Engineer: Two chains to start with, the target and then a 68-residue minibinder.
Target, NAD(P)H-dependent oxidoreductase subunit E from Thermodesulfobacteriota: MAVTQKALPLTEEPLDSEFLDGVLQKNEYDTENVIMILQDITARYNYLPEVTLTYVARKLNIPISHIFSVATFYKAFSLTPRGKYIINVCTGTACHVRGAEKIKETIEGRLHIHEGETTEDLMFTLDTVRCLGCCALGPVITVNEKSHGGLDRKKTASLIEQYEKDS
Starting binder: GPVRLEKYNIIQDPEHGESILHLEIVHDGRLMPKPFLIDRVLSEEEVAALRKLFEERPDEVAEIALNQ

A model of the two together, with the target as the first chain:
């Protein structure tokens, strides 16, 4: 039996116009401040909900394509919800030789997610990167840009457990 | 790898004559936003047809979105 998943509408975040008007007023409703406006929205939501982008574009009277272009250009912005902790696993050649795949598999198994996914409680997102600049300490991961090197499966599981307790 | 359409919305901007098809697809376990610009406002009939397509053939839509 095949299970077909039907796509769902993108309308889950309620509009908080009081917050958004405050952000807009802080930036003087100035179209030159779109990046700073989106930064404040990201600080509140940890991503850019679609409803906030449409509200801002309407209030600034700029094309919806413009605000989406800004939202997709900068890596600091995300159109999809992200976890509180972003785990990046280095998959560069040196880290690969030193067992980065086993580290990734440990994280996937512990958090019950695959690469590119976010846990249901929105605590963790797992990504891979090709180079973290710390390959000599490999295998290396970062958690919100904090580097953790020299990992094996046991150390990785303990590290994740530590972050789970800090929530 | 497998790809599917996870979520969608159709955004209309009549004041600037534009629409956005805001899709979210999953490819290789990663949620990927795929906004597409349409340089015109869509009619109600076109919106209804796109919603039907997205809901009835999401895998075909996701394949197209991935290759853009």
């Amino acid at each position: 039996m095949a299970v077909t998943q039907k796509a769902l509408p993108l309308t889950e975040e309620p509009l908080d116009s009081e917050f958004l008007d405050g952000v807009l007023q802080k930036n003087e409703y100035d179209t030159e401040n779109v990046i700073m406006i989106l930064q404040d929205i990201t600080a509140r939501y940890n991503y850019l909900p679609e409803v906030t982008l449409t509200y801002v574009a309407r209030k600034l009277n700029i094309p919806i394509s413009h605000i989406f272009s800004v939202a997709t250009f900068y890596k600091a912005f995300s159109l999809t919800p992200r976890g509180k902790y972003i785990i990046n696993v280095c998959t560069g050649t040196a880290c690969h030789v030193r067992g980065a795949e086993k580290i990734k598999e440990t994280i996937e198994g512990r958090l019950h997610i695959h690469e590119g996914e976010t846990t249901e409680d929105l605590m963790f997102t797992l990504d891979t990167v090709r180079c973290l600049g710390c390959c000599a300490l490999g295998p290396v991961i970062t958690v919100n840009e904090k580097s953790h090197g020299g990992l094996d499966r046991k150390k990785t599981a303990s590290l994740i457990e530590q972050y789970e307790k800090d929530s | 790898g497998p790809v599917r359409l996870e979520k969608y919305n159709i955004i209309q901007d009549p004041e600037h004559g534009e629409s956005i098809l805001h899709l979210e697809i999953v490819h290789d376990g990663r949620l990927m936003p795929k906004p597409f610009l349409i340089d015109r406002v869509l009619s109600e009939e076109e919106v209804a047809a796109l919603r039907k397509l997205f809901e009835e053939r999401p895998d075909e839509v996701a394949e197209i979105a991935l290759n853009q």
How does this binder sit?

Analyst: Mostly through its first three strands. On strand 1, binder I11 rests in a greasy patch made by target T54, I64 and F68, beside E50. Binder N9 and H22 both hydrogen-bond to target E50, while D13 and E18 hold the backbone of target I64 and S65. Binder K7 and Y8 lie along the target's loop at A7, L8 and L10. On strand 3, P33 and P35 cover target L79, with T80 and F68 close by. No one has measured affinity here: the structures and the binding outcomes we discuss are all computed predictions.

Engineer: The first mutant is P33Y, in the middle of strand 3. What does the proline do there?

Analyst: Binder P33 packs against target L79 and T80. The mutation is computed to be strongly unfavorable, so the parent sequence stays. The predicted complex no longer settles into an arrangement worth trusting, so there are no new contacts to read. Tyrosine's bulk may be too much for this spot.

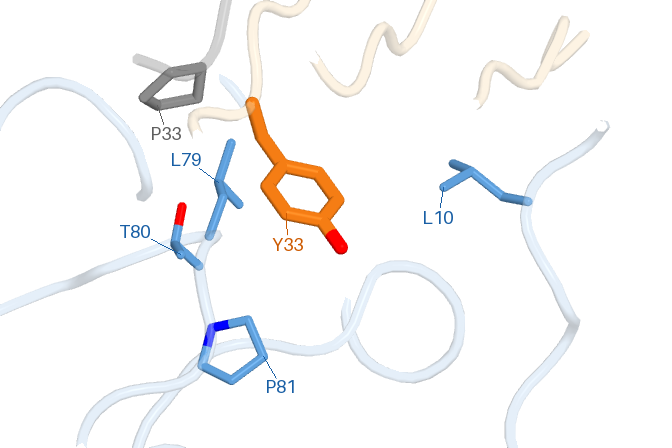
Binder P33Y near target L79 and T80, with the old side chain gray, the new one orange and the target's residues blue. In every panel, a dashed line is a polar contact in that particular model; the text follows the consensus of the predictions, so the two can differ.

Engineer: Next, a triple mutant on strand 3 of that same parent: R30Y, L31F and L37K.

Analyst: In the parent, R30 has no lasting contact with the target, L31 packs on target T80, and L37 packs on target S65. Computed binding goes down sharply, and the parent is kept. Again the model gives no reliable placement. The three mutations arrive together, so the loss can't be pinned on any one of them, and the contacts offer no explanation.

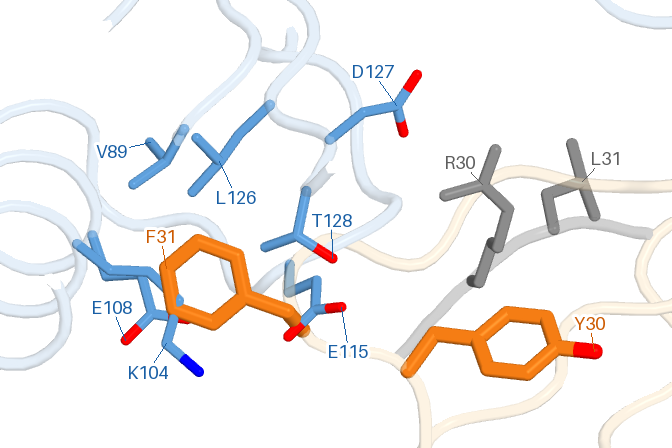
Binder R30Y and L31F laid onto the parent's pose, with target residues including E108, E115 and L126.

Engineer: Now strand 2, with H22F and E24Q together. Both replace a polar or charged group with an uncharged one.

Analyst: Binder H22 hydrogen-bonds to target E50 and packs on E50 and F68; E24 packs on target T80. This pair is computed to be unfavorable, by a plain margin, and is dropped. F22 still packs on E50 and F68 and adds L79, but its hydrogen bond is gone. Q24 only grazes L79 and T80, and binder P35 loses L79. The missing bond to E50 is a likely cost, though this mutant can't separate the two mutations.

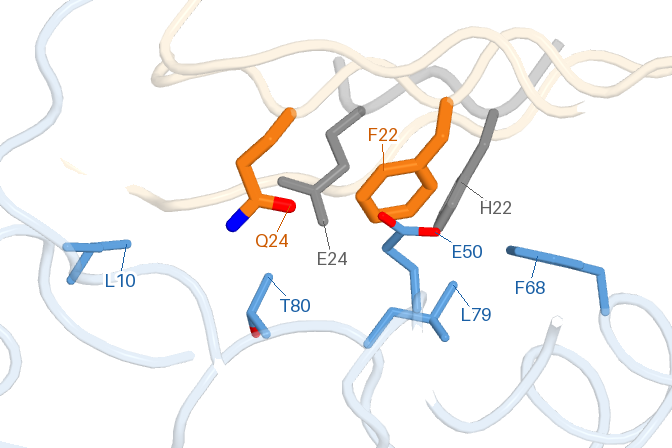
Binder H22F and E24Q, with target E50, F68, L79 and T80.

Engineer: Still on the original parent, the next mutant combines E6K, I20L and E24R. Two of those reverse a charge. What surrounds them?

Analyst: Binder E6 sits loosely by target Q5, A7 and L8, I20 packs on target I64 and F68, and E24 packs on target T80. Computed binding goes up, clearly, and this triple mutant becomes the parent sequence. R24 now forms a salt bridge with target E12, hydrogen-bonds to the backbone of L79 and packs on L10 and T80. K6 reaches the backbone of target E120, while L20 keeps F68 but not I64. Positive charge probably suits this acidic edge of the target, although the three mutations aren't tested apart.

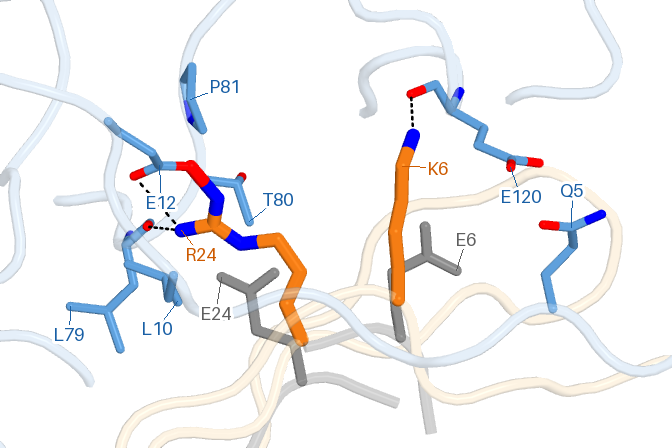
Binder E6K and E24R, with target E12, L79, T80 and E120.

Engineer: That raises a question about K6 itself. What if it becomes isoleucine, K6I?

Analyst: In the new parent, K6 pairs backbone to backbone with target L8, and its side chain hydrogen-bonds to the backbone of E120. Computed binding hardly moves, and the parent stays. I6 loses both bonds and has only a faint touch on target L10. The lysine's contacts therefore seem to add little by themselves, perhaps because a charged group at the rim is partly satisfied by water anyway.

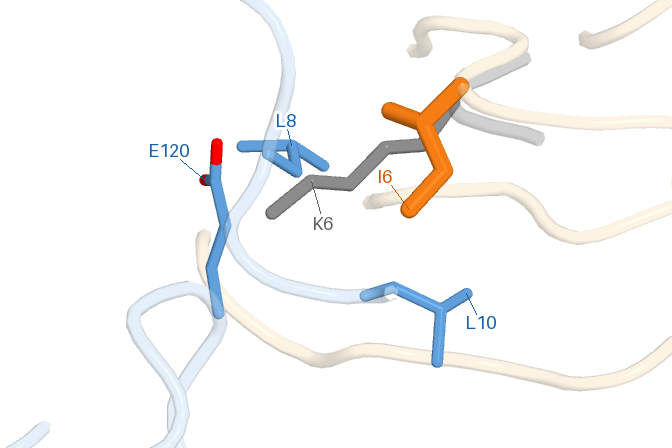
Binder K6I, with target L8, L10 and E120.

Engineer: H22F came with E24Q before. Here it is alone, on the improved parent.

Analyst: H22 now packs on target L10, E50 and F68 and keeps its hydrogen bond to E50. On its own, the mutation is computed to be unfavorable, again plainly, so histidine remains. F22 packs on the same three target residues but can't make the bond. Nearby, binder N9 loses its packing on E50, I11 on F68, and P33 on T80. Since the ring's packing survives, the lost polar contact is the likelier reason.

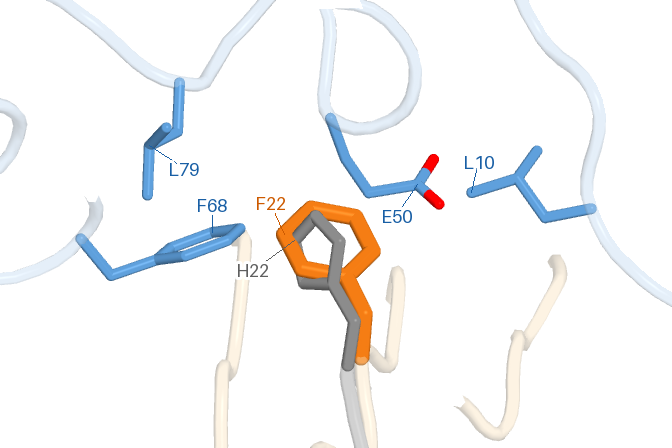
Binder H22F, with target L10, E50, F68 and L79.

Engineer: Another triple mutant: Y8F on strand 1, with L20H and R24T on strand 2.

Analyst: Y8 packs on target A7 and L8, and its backbone bonds with L8 and L10. L20 packs on target F68. R24 holds E12 by a salt bridge and L79 by its backbone, packing on L10 and T80 as well. Computed binding falls a long way, and the parent survives. No dependable pose emerges. Threonine is too short and uncharged to replace arginine's salt bridge, which may contribute, but the other two mutations share the blame.

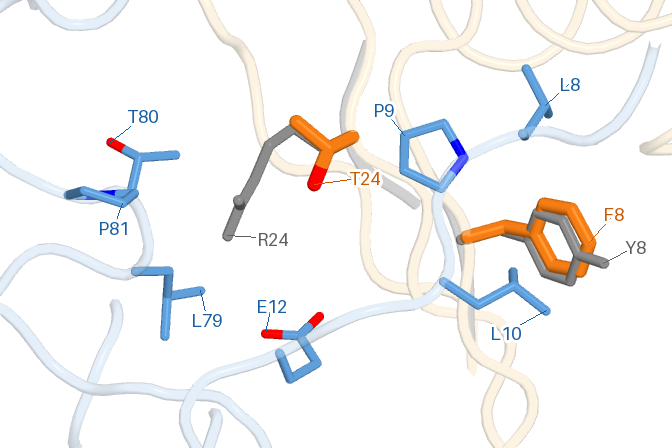
Binder Y8F and R24T, with target L8, E12, L79 and T80.

Engineer: G29A is about as small as a mutation gets. Where is G29?

Analyst: In the loop between strands 2 and 3, where its backbone pairs with the backbone of target E120. The mutation is computed to be highly unfavorable, and glycine stays. The predicted complex loses its defined arrangement. Glycine is the most flexible residue, so this loop may need a freedom that even alanine restricts; that is an inference, not something the contacts show.

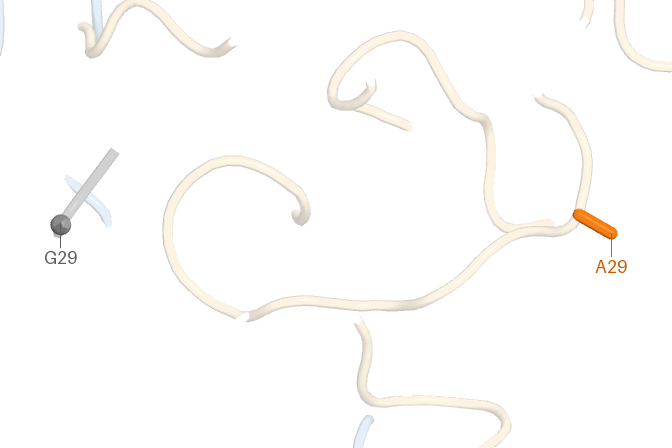
Binder G29A laid onto the parent's pose, with no target residue near enough to be drawn.

Engineer: Then I11N, together with D59G in helix 2.

Analyst: I11 packs on target E50, T54, I64 and F68, whereas D59 has no steady contact with the target. Computed binding drops heavily, so neither mutation is carried forward. The model finds no convincing pose. A polar asparagine probably sits badly in the greasy patch around I64 and F68, but D59G hasn't been tested separately and could matter to the binder's own fold.

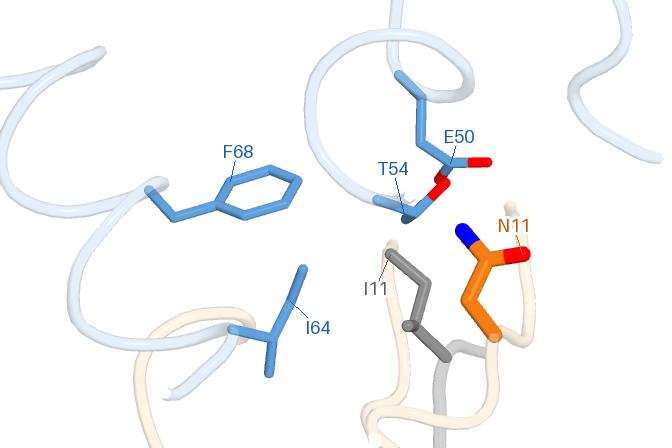
Binder I11N laid onto the parent's pose, with target E50, T54, I64 and F68.

Engineer: What about R4K, L5W and V26R in one mutant? It adds a large aromatic and keeps a positive charge at position 4.

Analyst: In the parent, R4 has a salt bridge with target E120, L5 packs on A7, and V26 packs on E120. The combination is computed to be far less favorable, and the parent holds. This time there is a pose to read, but it has shifted. K4 packs on target L10 and bonds through its backbone along L10, T11 and E12; W5 packs on L10, T80 and P81; R26 has no lasting contact. Binder K7 and R24 both lose L10. Tryptophan's size may drive the shift, though the trio can't prove it.

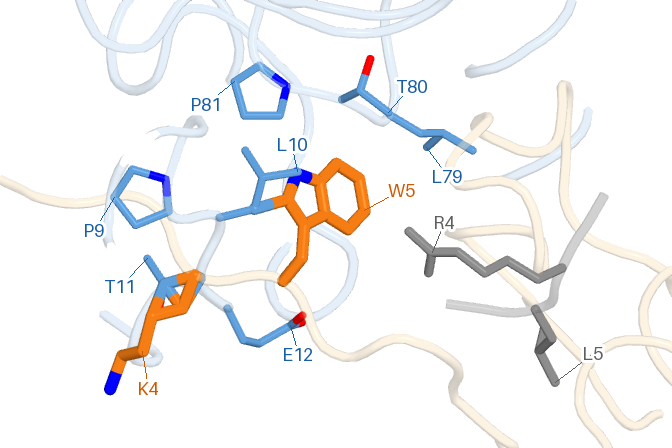
Binder L5W and R4K in the new pose, with the old binder laid over it and target L10, T11, T80 and P81 drawn.

Engineer: Next is K7L, D13R and R30Y, three charged residues replaced at once, one of them by the opposite charge.

Analyst: K7 packs on target L8 and L10. D13 packs on I64 and hydrogen-bonds to its backbone. R30 now does engage the target, with a salt bridge to E117 and contacts at H114. Computed binding goes down by a wide margin, so all three are rejected. There is no trustworthy pose. Losing the charge that pairs with E117 is one plausible cost among several, and the mutant doesn't rank them.

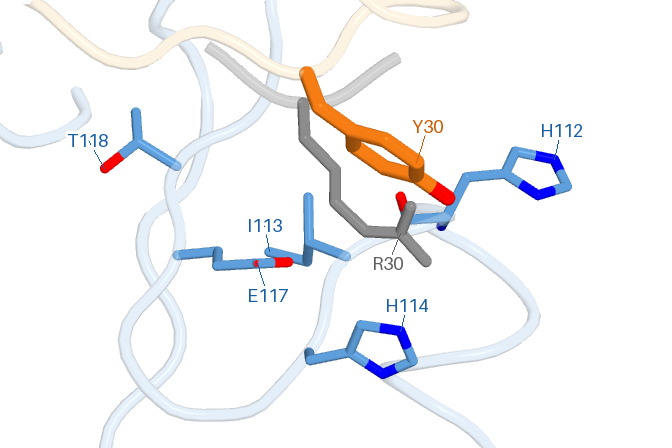
Binder R30Y laid onto the parent's pose, with target H112, H114 and E117.

Engineer: Back to position 5 with a gentler swap, L5M.

Analyst: L5 packs only on target A7. The mutant comes out roughly level with the parent, which is retained. The pose shifts somewhat: M5 keeps no steady target contact, while binder K6 picks up packing on L10. Leucine and methionine are similar in size and both are nonpolar, which may be why so little changes.

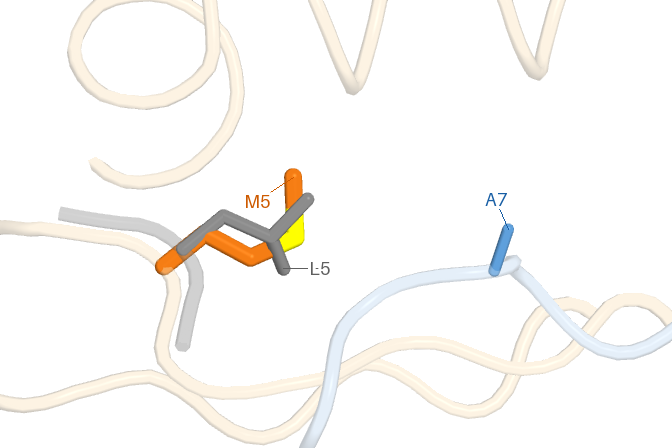
Binder L5M, with target A7.

Engineer: And a similarly mild change in the greasy patch, I11L?

Analyst: I11 still packs on target E50, T54, I64 and F68. Computed binding shows no meaningful change, and the parent keeps its isoleucine. L11 packs on the same four residues. The two side chains are equally greasy and the same size, so the patch probably accepts either.

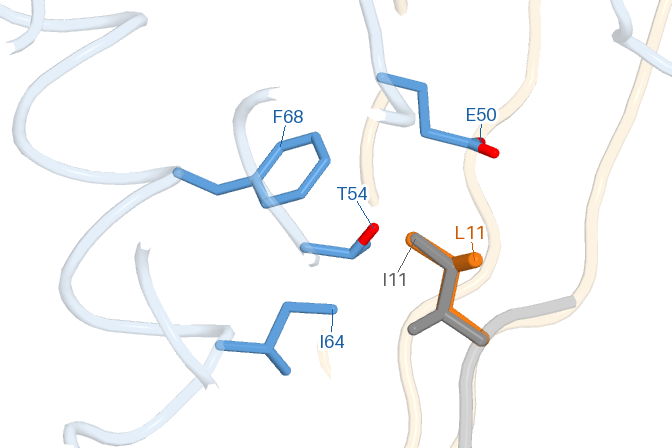
Binder I11L, with target E50, T54, I64 and F68.

Engineer: Position 33 again, but going smaller this time: P33S.

Analyst: P33 packs on target L79 and T80. The mutation is computed to be favorable, by a clear step, and P33S joins the parent sequence. S33 still packs on L79 and now hydrogen-bonds to T80, while binder R24 gains packing on P81. A small polar side chain likely suits T80, which has a hydroxyl to bond with.

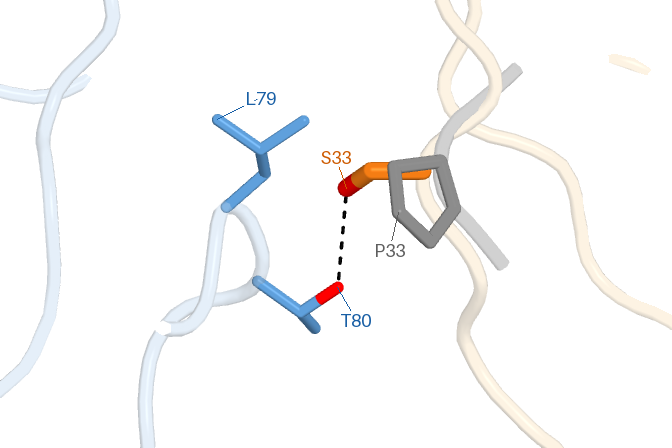
Binder P33S, with target L79 and T80.

Engineer: On that parent, R30A and P35F: one side chain shrinks while another on the same strand grows.

Analyst: R30 has its salt bridge with target E117 and packs on H112, I113, H114 and E117; P35 packs on F68, T72 and L79. Computed binding goes up once more, clearly, and the double mutant is the new parent. A30 keeps only I113 and E117. F35 packs on F68 and T72 but leaves L79. Binder K6 trades its bond to the backbone of E120 for a salt bridge with that residue. Aromatic F35 against F68 may outweigh what R30 gives up, but the pair isn't split.

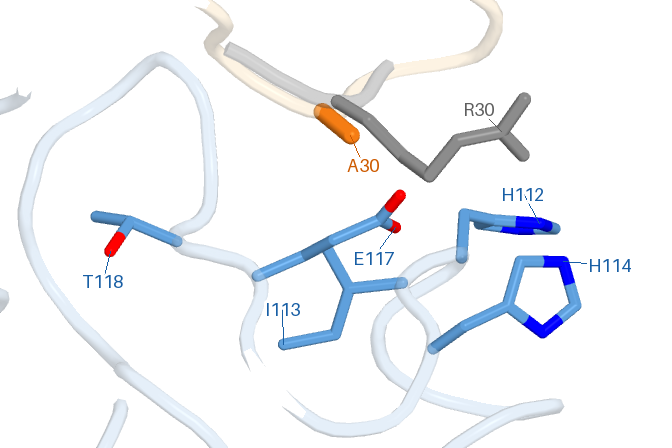
Binder R30A, with target H112, I113, H114 and E117.

Engineer: The next mutant revisits both sites, with A30F and F35L, and adds R4I.

Analyst: R4 hydrogen-bonds to target Q5 and has a salt bridge with E120; A30 packs on I113 and E117, F35 on F68 and T72. The triple mutant is computed to be unfavorable, plainly so, and is set aside. I4 packs on Q5 without the salt bridge, F30 touches the same residues as A30, and L35 swaps T72 for L79. Elsewhere, binder H22 loses F68, L31 loses T80, and S33 loses its bond to T80. The missing charge at position 4 is a reasonable suspect, not an isolated cause.

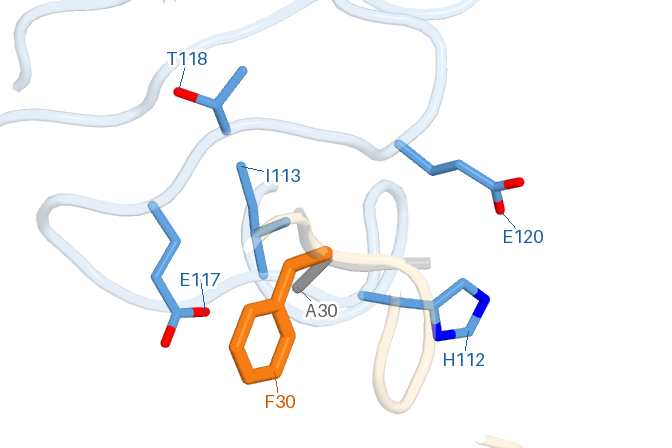
Binder A30F, with target I113, E117 and E120.

Engineer: K7 has only been changed in company. What about K7V alone?

Analyst: K7 packs on target L8 and L10. By itself, the mutation makes computed binding fall steeply, and lysine stays. V7 barely reaches L10. Binder R4 loses its bond to Q5, K6 its salt bridge with E120, and H22 its packing on F68; new contacts at target V3, Q5 and the backbone of E120 don't compensate. Valine is probably too short to cover L8 and L10 as lysine's long chain does.

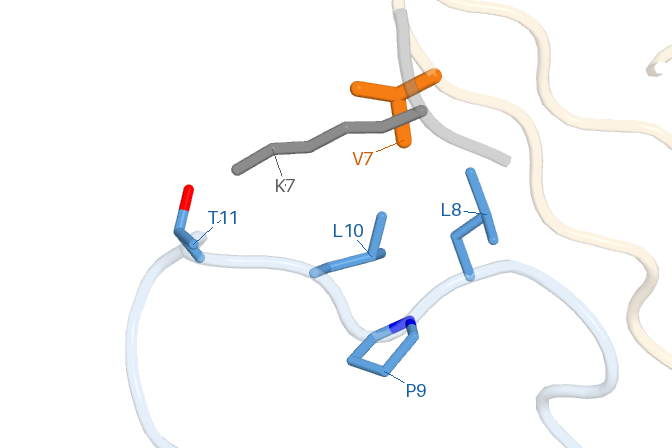
Binder K7V, with target L8, L10 and T11.

Engineer: So which sequence stands at the end?

Analyst: The parent that carries E6K, I20L, E24R, R30A, P33S and P35F. It is predicted to bind far better than the starting design, with a confidently modelled interface.
Final binder: GPVRLKKYNIIQDPEHGESLLHLRIVHDGALMSKFFLIDRVLSEEEVAALRKLFEERPDEVAEIALNQ

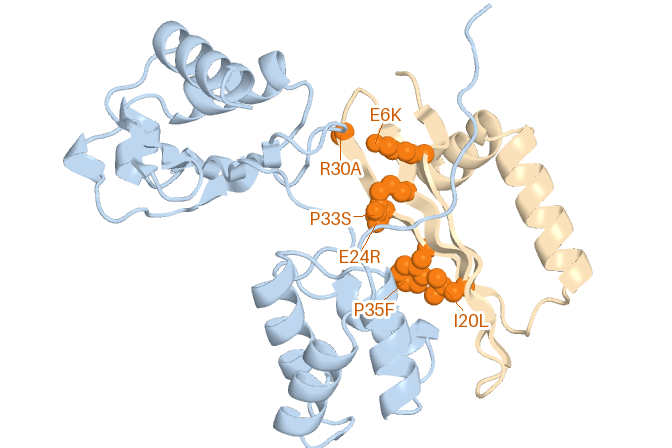
The whole final complex, target pale blue and binder pale orange, with the side chains that differ from the start as orange spheres.

Engineer: What does this target want from a binder, then?

Analyst: The predictions favor a greasy residue at binder position 11, isoleucine or leucine, against target T54, I64 and F68; asparagine there fares badly, though only alongside D59G. They favor histidine at 22, which both packs and bonds to E50. Phenylalanine loses that bond and does worse even alone. At 7 they favor lysine's long chain over L8 and L10, and valine is a poor substitute.

Around the target's acidic residues, positive charge looks useful: R24 toward E12, and R4 toward E120. Both rest on combined mutations. K6 appears more dispensable, since isoleucine does about as well.

On strand 3, position 33 favors small serine beside T80 and disfavors bulky tyrosine. Phenylalanine at 35 and alanine at 30 do well as a pair, but their separate shares are unknown. Aromatic residues at 30 appear only in mutants that lose, always with other changes, so they call for caution. In the loop, keep G29: even one added methyl is predicted to be costly. Position 5 tolerates methionine, while tryptophan there is doubtful, having been tried only in a losing trio.